# Nanobody mutations against the acetolactate synthase small subunit

The target is the small subunit of acetolactate synthase from Gammaproteobacteria.

Target sequence: MRRILSVLLENESGALSRVIGLFSQRGYNIESLTVAPTDDPTLSRMTIQTVGDEKVLEQIEKQLHKLVDVLRVSELGQGAHVRGKSCW

Starting nanobody, numbered sequentially along the chain: QVQLVESGGGLVQAGGSLRLSCAASGIILSDYSVAWYRQDPGKQRALVARISRRGSTYYDDSVKGRFTISRDNAKNTVHLQMNSLKPEDTAVYYCNALGPYPDDDYWGQGTQVTVSS

This is the structural model for those sequences.
Amino acid sequence: MRRILSVLLENESGALSRVIGLFSQRGYNIESLTVAPTDDPTLSRMTIQTVGDEKVLEQIEKQLHKLVDVLRVSELGQGAHVRGKSCW
Amino acid sequence: QVQLVESGGGLVQAGGSLRLSCAASGIILSDYSVAWYRQDPGKQRALVARISRRGSTYYDDSVKGRFTISRDNAKNTVHLQMNSLKPEDTAVYYCNALGPYPDDDYWGQGTQVTVSS
Repeated sequence: MRRILSVLLENESGALSRVIGLFSQRGYNIESLTVAPTDDPTLSRMTIQTVGDEKVLEQIEKQLHKLVDVLRVSELGQGAHVRGKSCW
Repeated sequence: QVQLVESGGGLVQAGGSLRLSCAASGIILSDYSVAWYRQDPGKQRALVARISRRGSTYYDDSVKGRFTISRDNAKNTVHLQMNSLKPEDTAVYYCNALGPYPDDDYWGQGTQVTVSS
């Protein structure tokens, strides 16, 4: 199952490398990865498309939060994906 | 209950200095990316300075060399040292903390800084 993570990163040297290293070390899938600036020049948003079940995704989220450069992790499509859509 | 309280604002002559403090309760500021914003009358809040959880600092070009952001983790506070103040620095200054949990975006009530010529 494809899952999309939105990661808010502090713009520190090596931040991207550490996230990629985590995925590589643990064998997590990366279907795609993009990094875009935010309106705060000290923060970037990384979008990671991966494949896994709920258990794998929970593990990925927990491991990402251990990285000092990772400020926030959210899964898109659990509420944050409801752009311009009234579901209720 | 999370609360951020700014202090240290006031009236000062141009060329003077002020030291703002942001004291937190309900959170540990060392886990947060902390910033100072300011709001001019009738305008949106603008980022002045930010200190990351690692201690890296950012300053808006208009304050570089004059302002210094710092942490005191033992006191659970963040400071903004403002030197060589100009009338253009007159604004309400707000403390902001961004944390690791969803909706973990906290703001203080603000402290007025007024710089007279």

All structures and outcomes here are computed predictions, not laboratory measurements.

## R50Y + S52D + P100I

The mutant R50Y + S52D + P100I ranks worse than its parent, the starting nanobody. Binder CDR2 loses a positive charge and gains a negative one, while CDR3 trades a rigid proline for isoleucine. Neither design docks convincingly, so contacts cannot explain the decline.

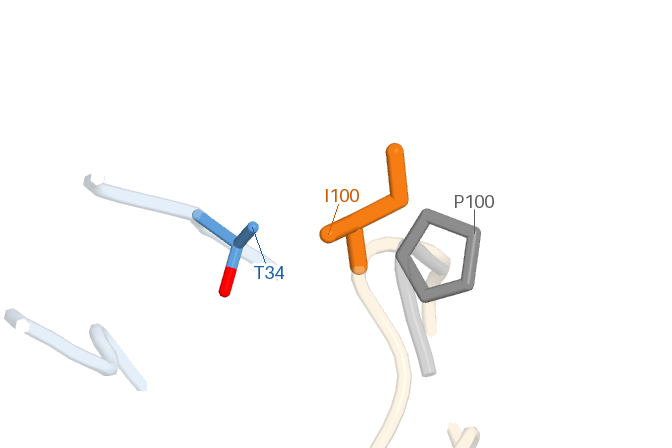
P100I near target Thr34, with the old binder laid onto the new pose, the old side chain gray, the new one orange and target residues blue. Each close-up shows one of several predicted models, with close polar atoms joined by dashes; the text goes by what most predictions agree on, which may be fewer bonds.

## G99A + Y101M

With G99A + Y101M, the modelled interface deteriorates. In CDR3, alanine restricts the backbone more than glycine does, and a flexible methionine replaces an aromatic ring. The binder's placement remains uncertain.

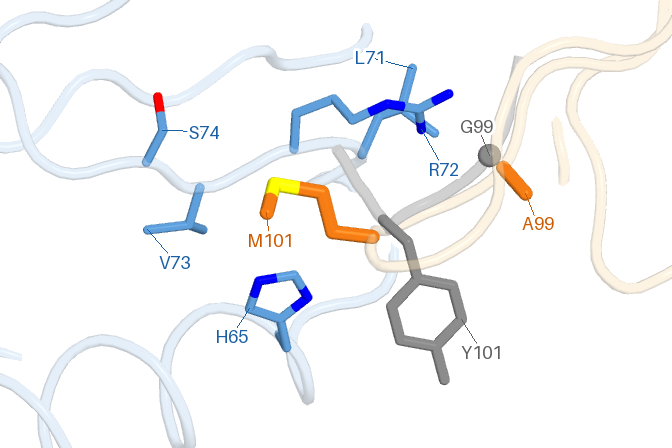
G99A and Y101M with target His65, Leu71 and Arg72.

## S33G

S33G ranks worse. It removes a hydroxyl from CDR1 and loosens the backbone. Either could matter, but as a lone mutation it suggests that position 33 prefers serine to glycine.

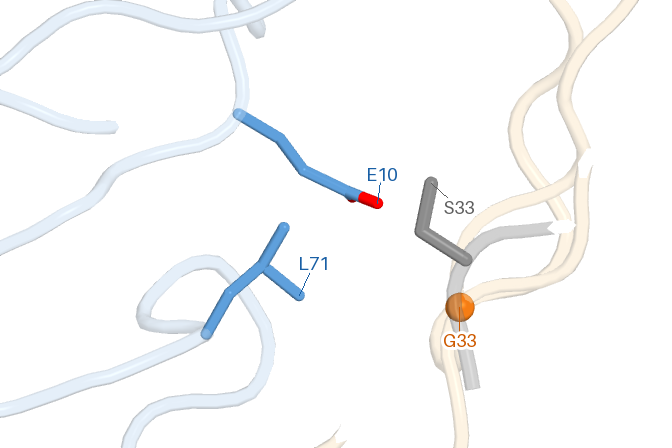
S33G with target Glu10 and Leu71.

## S52Q + R53S

The pair S52Q + R53S lowers the ranking. One polar CDR2 side chain lengthens, while its neighbour shortens and loses its charge. No reliable pose shows which is responsible.

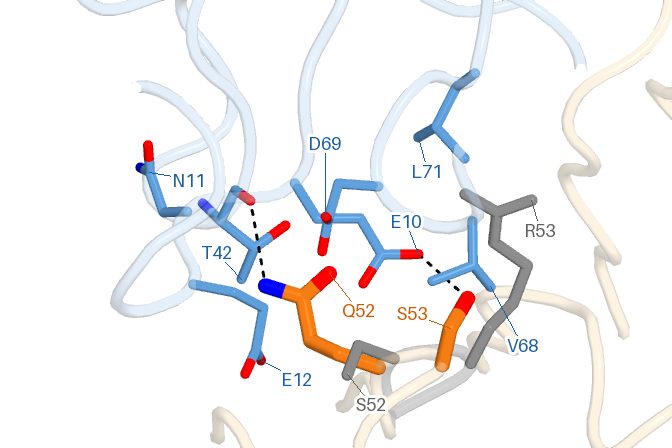
S52Q and R53S with target Glu10, Glu12, Val68 and Asp69.

## S56Y + G99I

S56Y + G99I ranks below the parent. Small residues in CDR2 and CDR3 both become bulky. Both substitutions tried at Gly99 have now accompanied a decline, though neither came alone.

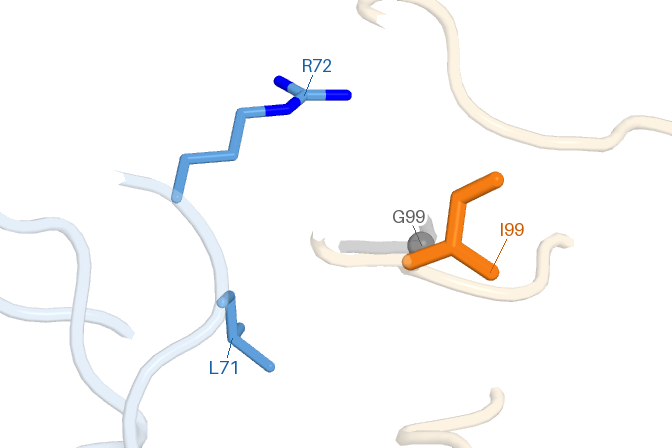
G99I with target Leu71 and Arg72.

## Y101K + D105E

The modelled interface deteriorates with Y101K + D105E. CDR3 exchanges a ring for a positive charge and lengthens an acidic side chain, and the binder still has no dependable position on the target.

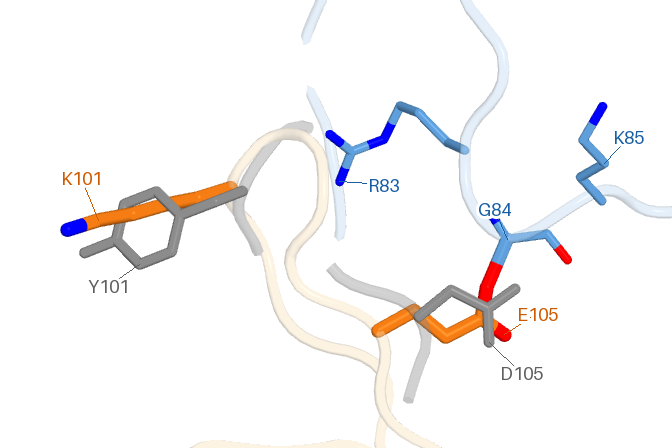
Y101K and D105E with target Arg83, Gly84 and Lys85.

## R50V + R53G + Y101L

R50V + R53G + Y101L ranks worse. CDR2 loses two arginines, and CDR3 a tyrosine. The lost positive charge may matter, but there are no trustworthy contacts to test that idea.

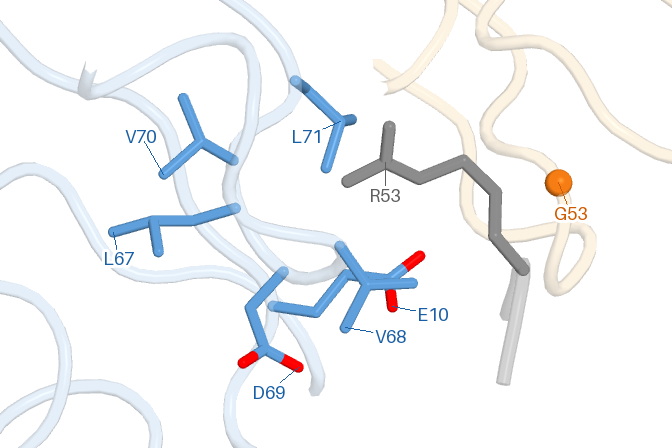
R53G with target Glu10, Val68, Asp69 and Leu71.

## S33Y + S52L + G99D

S33Y + S52L + G99D also falls below the parent. A small residue grows in each CDR, and two serine hydroxyls are lost. Crowding is a possible cause, though the docking is too uncertain to show it.

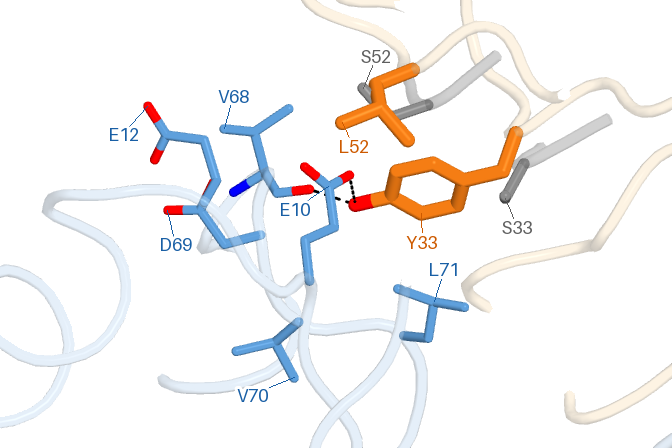
S33Y and S52L with target Glu10, Glu12 and Leu71.

## Y101A

Y101A leaves the ranking about the same. Where the parent has no credible contacts, the backbone of binder Ala101 hydrogen-bonds to target Arg72, but this brings no clear gain. The CDR3 tyrosine ring appears dispensable in this parent, which is retained.

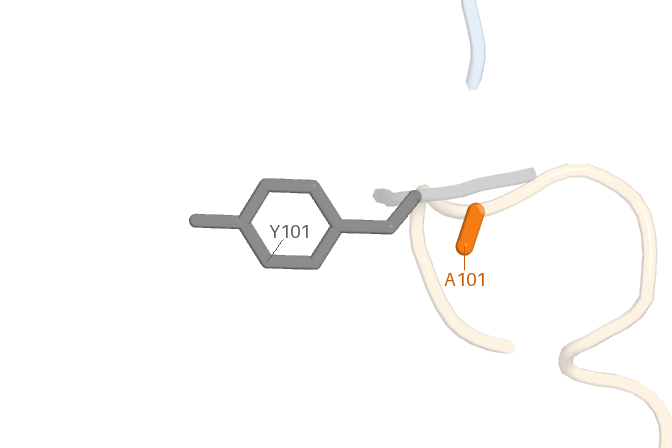
Y101A, with no target residue close enough to be drawn.

## R54Y

R54Y ranks about level with the parent. An aromatic ring replaces a positive charge in CDR2 without settling the pose, so the result says little about what this position needs.

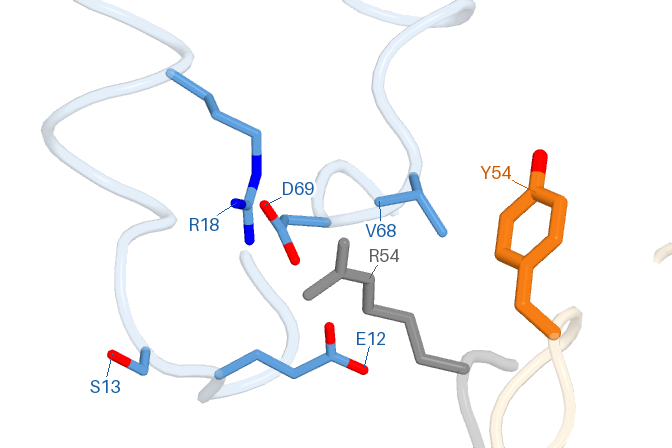
R54Y with target Glu12, Arg18, Val68 and Asp69.

## D31L + P102I

With D31L + P102I, the modelled interface deteriorates. Hydrophobic side chains replace a CDR1 acid and a CDR3 proline, and no well-defined contacts emerge to account for the result.

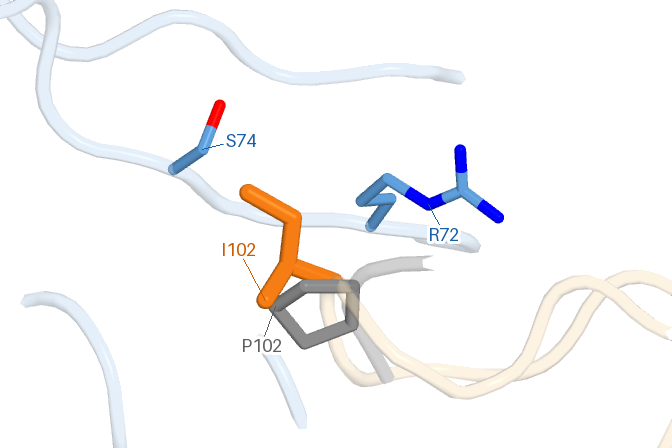
P102I with target Arg72 and Ser74.

## R54G + D104S

R54G + D104S makes little difference to the ranking. It removes a positive charge from CDR2 and a negative one from CDR3. The pose stays unresolved, and the starting nanobody remains the parent.

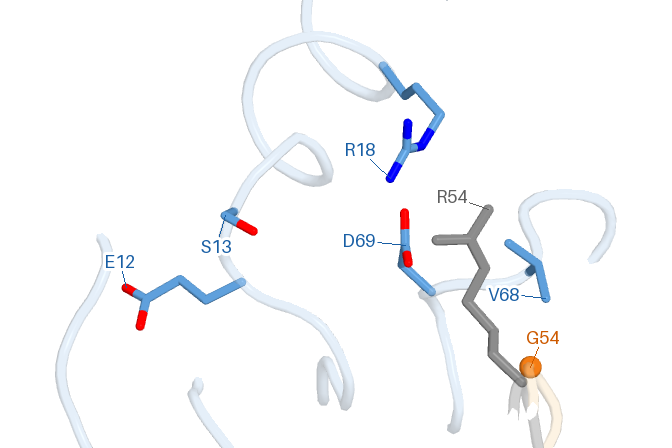
R54G with target Glu12, Arg18, Val68 and Asp69.

## R53K + P102T + D104S

R53K + P102T + D104S ranks better and becomes the parent. A credible pose now appears. In CDR2, binder Lys53 hydrogen-bonds through its backbone to target Glu10, bonds to the backbone of target Val68, and lies against Val68 and Leu71. Lysine suits such a site, with a hydrocarbon stem for nonpolar neighbours and an amine for a backbone carbonyl.

In CDR3, Thr102 and Ser104 only graze target Arg72. Replacing proline may also let the loop relax. No mutation is isolated, although D104S has already appeared alongside R54G without benefit.

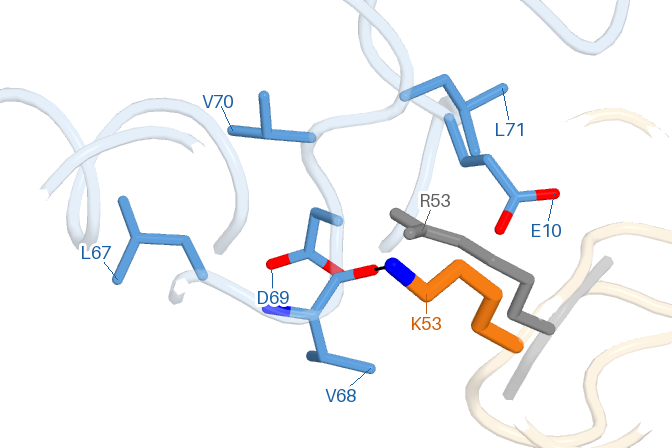
R53K with target Glu10, Val68 and Leu71.

## S56T + Y58W

The modelled interface improves with S56T + Y58W, and both CDR2 mutations are carried forward. Binder Ser56 hydrogen-bonds to target Glu12 in the parent. Threonine keeps that bond and also packs against the glutamate, plausibly through its extra methyl group.

Binder Trp58 rests on target Pro41 and Thr42, as Tyr58 does in the parent, and its larger ring may cover this loop more fully. Both mutations preserve an existing interaction while adding surface, but their shares of the gain are unknown.

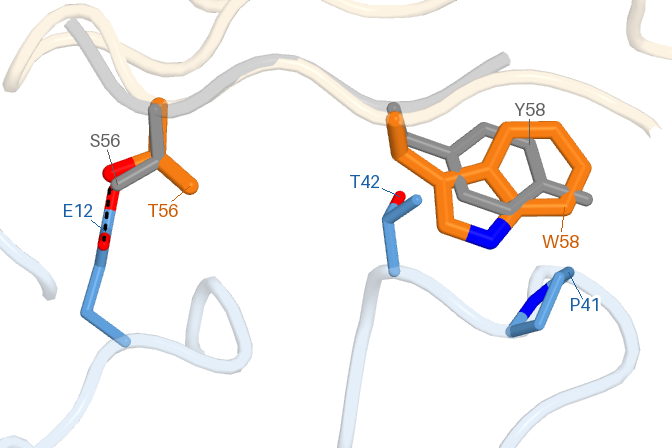
S56T and Y58W with target Glu12, Pro41 and Thr42.

## K53F + R54E + T56L

K53F + R54E + T56L ranks far worse, and the pose becomes unreliable. In the parent, binder Arg54 forms a salt bridge with target Asp69 and packs against Glu12 and Val68, despite the like charge of nearby Arg18. Glutamate here would face two acidic residues and probably be repelled.

Phe53 lacks the amine that lysine offers the Val68 backbone, and Leu56 has no hydroxyl for Glu12. Any of these losses could contribute, and the parent is kept.

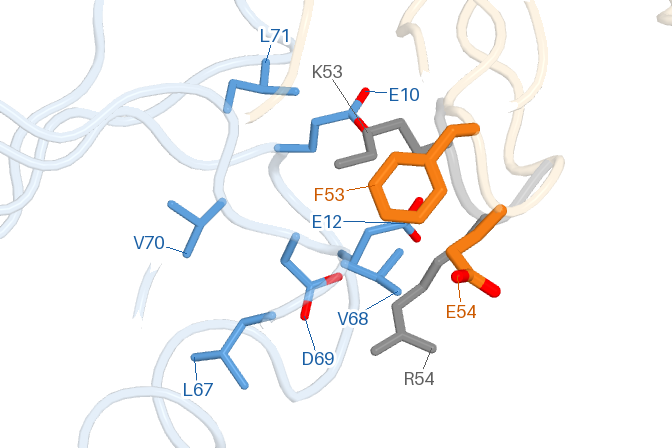
K53F and R54E laid onto the parent's pose, with target Glu10, Glu12, Val68 and Asp69.

## T56V + L98R + S104R

The modelled interface deteriorates sharply with T56V + L98R + S104R, and the docking again loses definition. Valine has threonine's shape but cannot hydrogen-bond to target Glu12.

In the parent's CDR3, Leu98 packs against target Leu71, and the Ser104 backbone hydrogen-bonds to target Arg72. The two arginines would put charge on a hydrophobic contact and beside a like charge. All three changes are plausible causes, and none is kept.

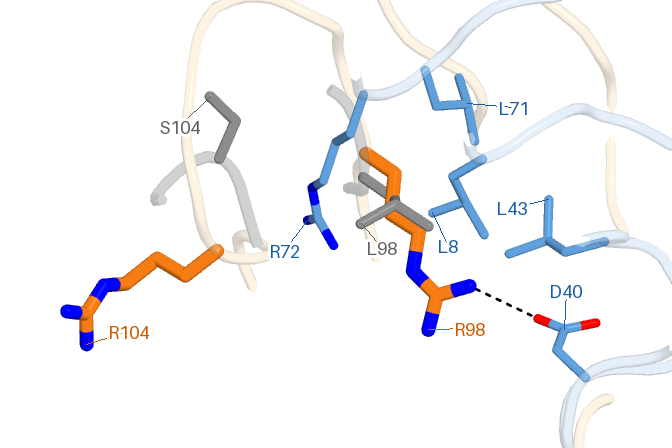
L98R and S104R with target Leu8, Asp40, Leu43, Leu71 and Arg72.

## P100G

P100G ranks far better and is retained. The parent's Pro100, in CDR3, makes a backbone hydrogen bond to target His65, whereas Gly100 only brushes His65 and Leu71. Binder residues 101 and 102 also lose their backbone hydrogen bonds to target Arg72, while binder Asp103 now packs against it.

The gain belongs to this one mutation, yet the contacts do not readily explain it. Glycine may free the loop from a shape imposed by proline and let the whole binder sit better.

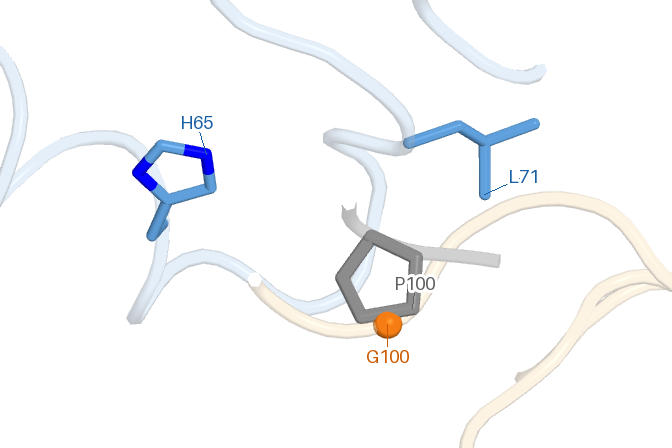
P100G with target His65 and Leu71.

## The best design and what the target favors

The best design carries R53K + S56T + Y58W + P100G + P102T + D104S. It ranks far better than the start, and its predicted interface is moderately confident.

Final sequence: QVQLVESGGGLVQAGGSLRLSCAASGIILSDYSVAWYRQDPGKQRALVARISKRGTTWYDDSVKGRFTISRDNAKNTVHLQMNSLKPEDTAVYYCNALGGYTDSDYWGQGTQVTVSS

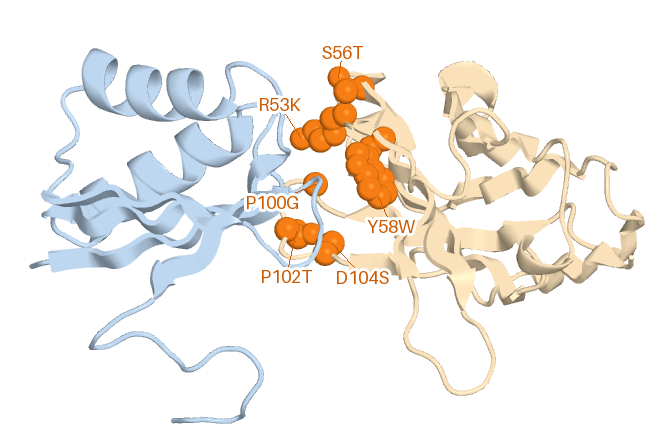
The whole final complex, with the target pale blue, the binder pale orange and side chains that differ from the start as orange spheres.

The predictions favor hydrogen-bond donors and positive charges facing the target's acidic residues. Binder Ser33 and the Lys53 backbone bond to target Glu10, and binder Ser52 and Thr56 to Glu12. Binder Arg54 pairs with target Asp69, and Lys53 reaches the Val68 backbone. Target Asp40 receives a salt bridge from binder Arg50, which also bonds to Thr42, and a hydrogen bond from framework Tyr37.

Packing completes the interface, with a broad aromatic ring at binder position 58 against target Pro41 and Thr42, and hydrophobic Leu98 against target Leu71. In CDR3, glycine is favored over proline at 100, with Asp103 lying against target Arg72.

The predictions argue against glycine at 33. More tentatively, since these changes came in combinations, they disfavor enlarging Ser52 or Gly99, replacing Arg50, removing the charge at 53 or the hydroxyl at 56, placing an acid at 54, and introducing arginine at 98 or 104.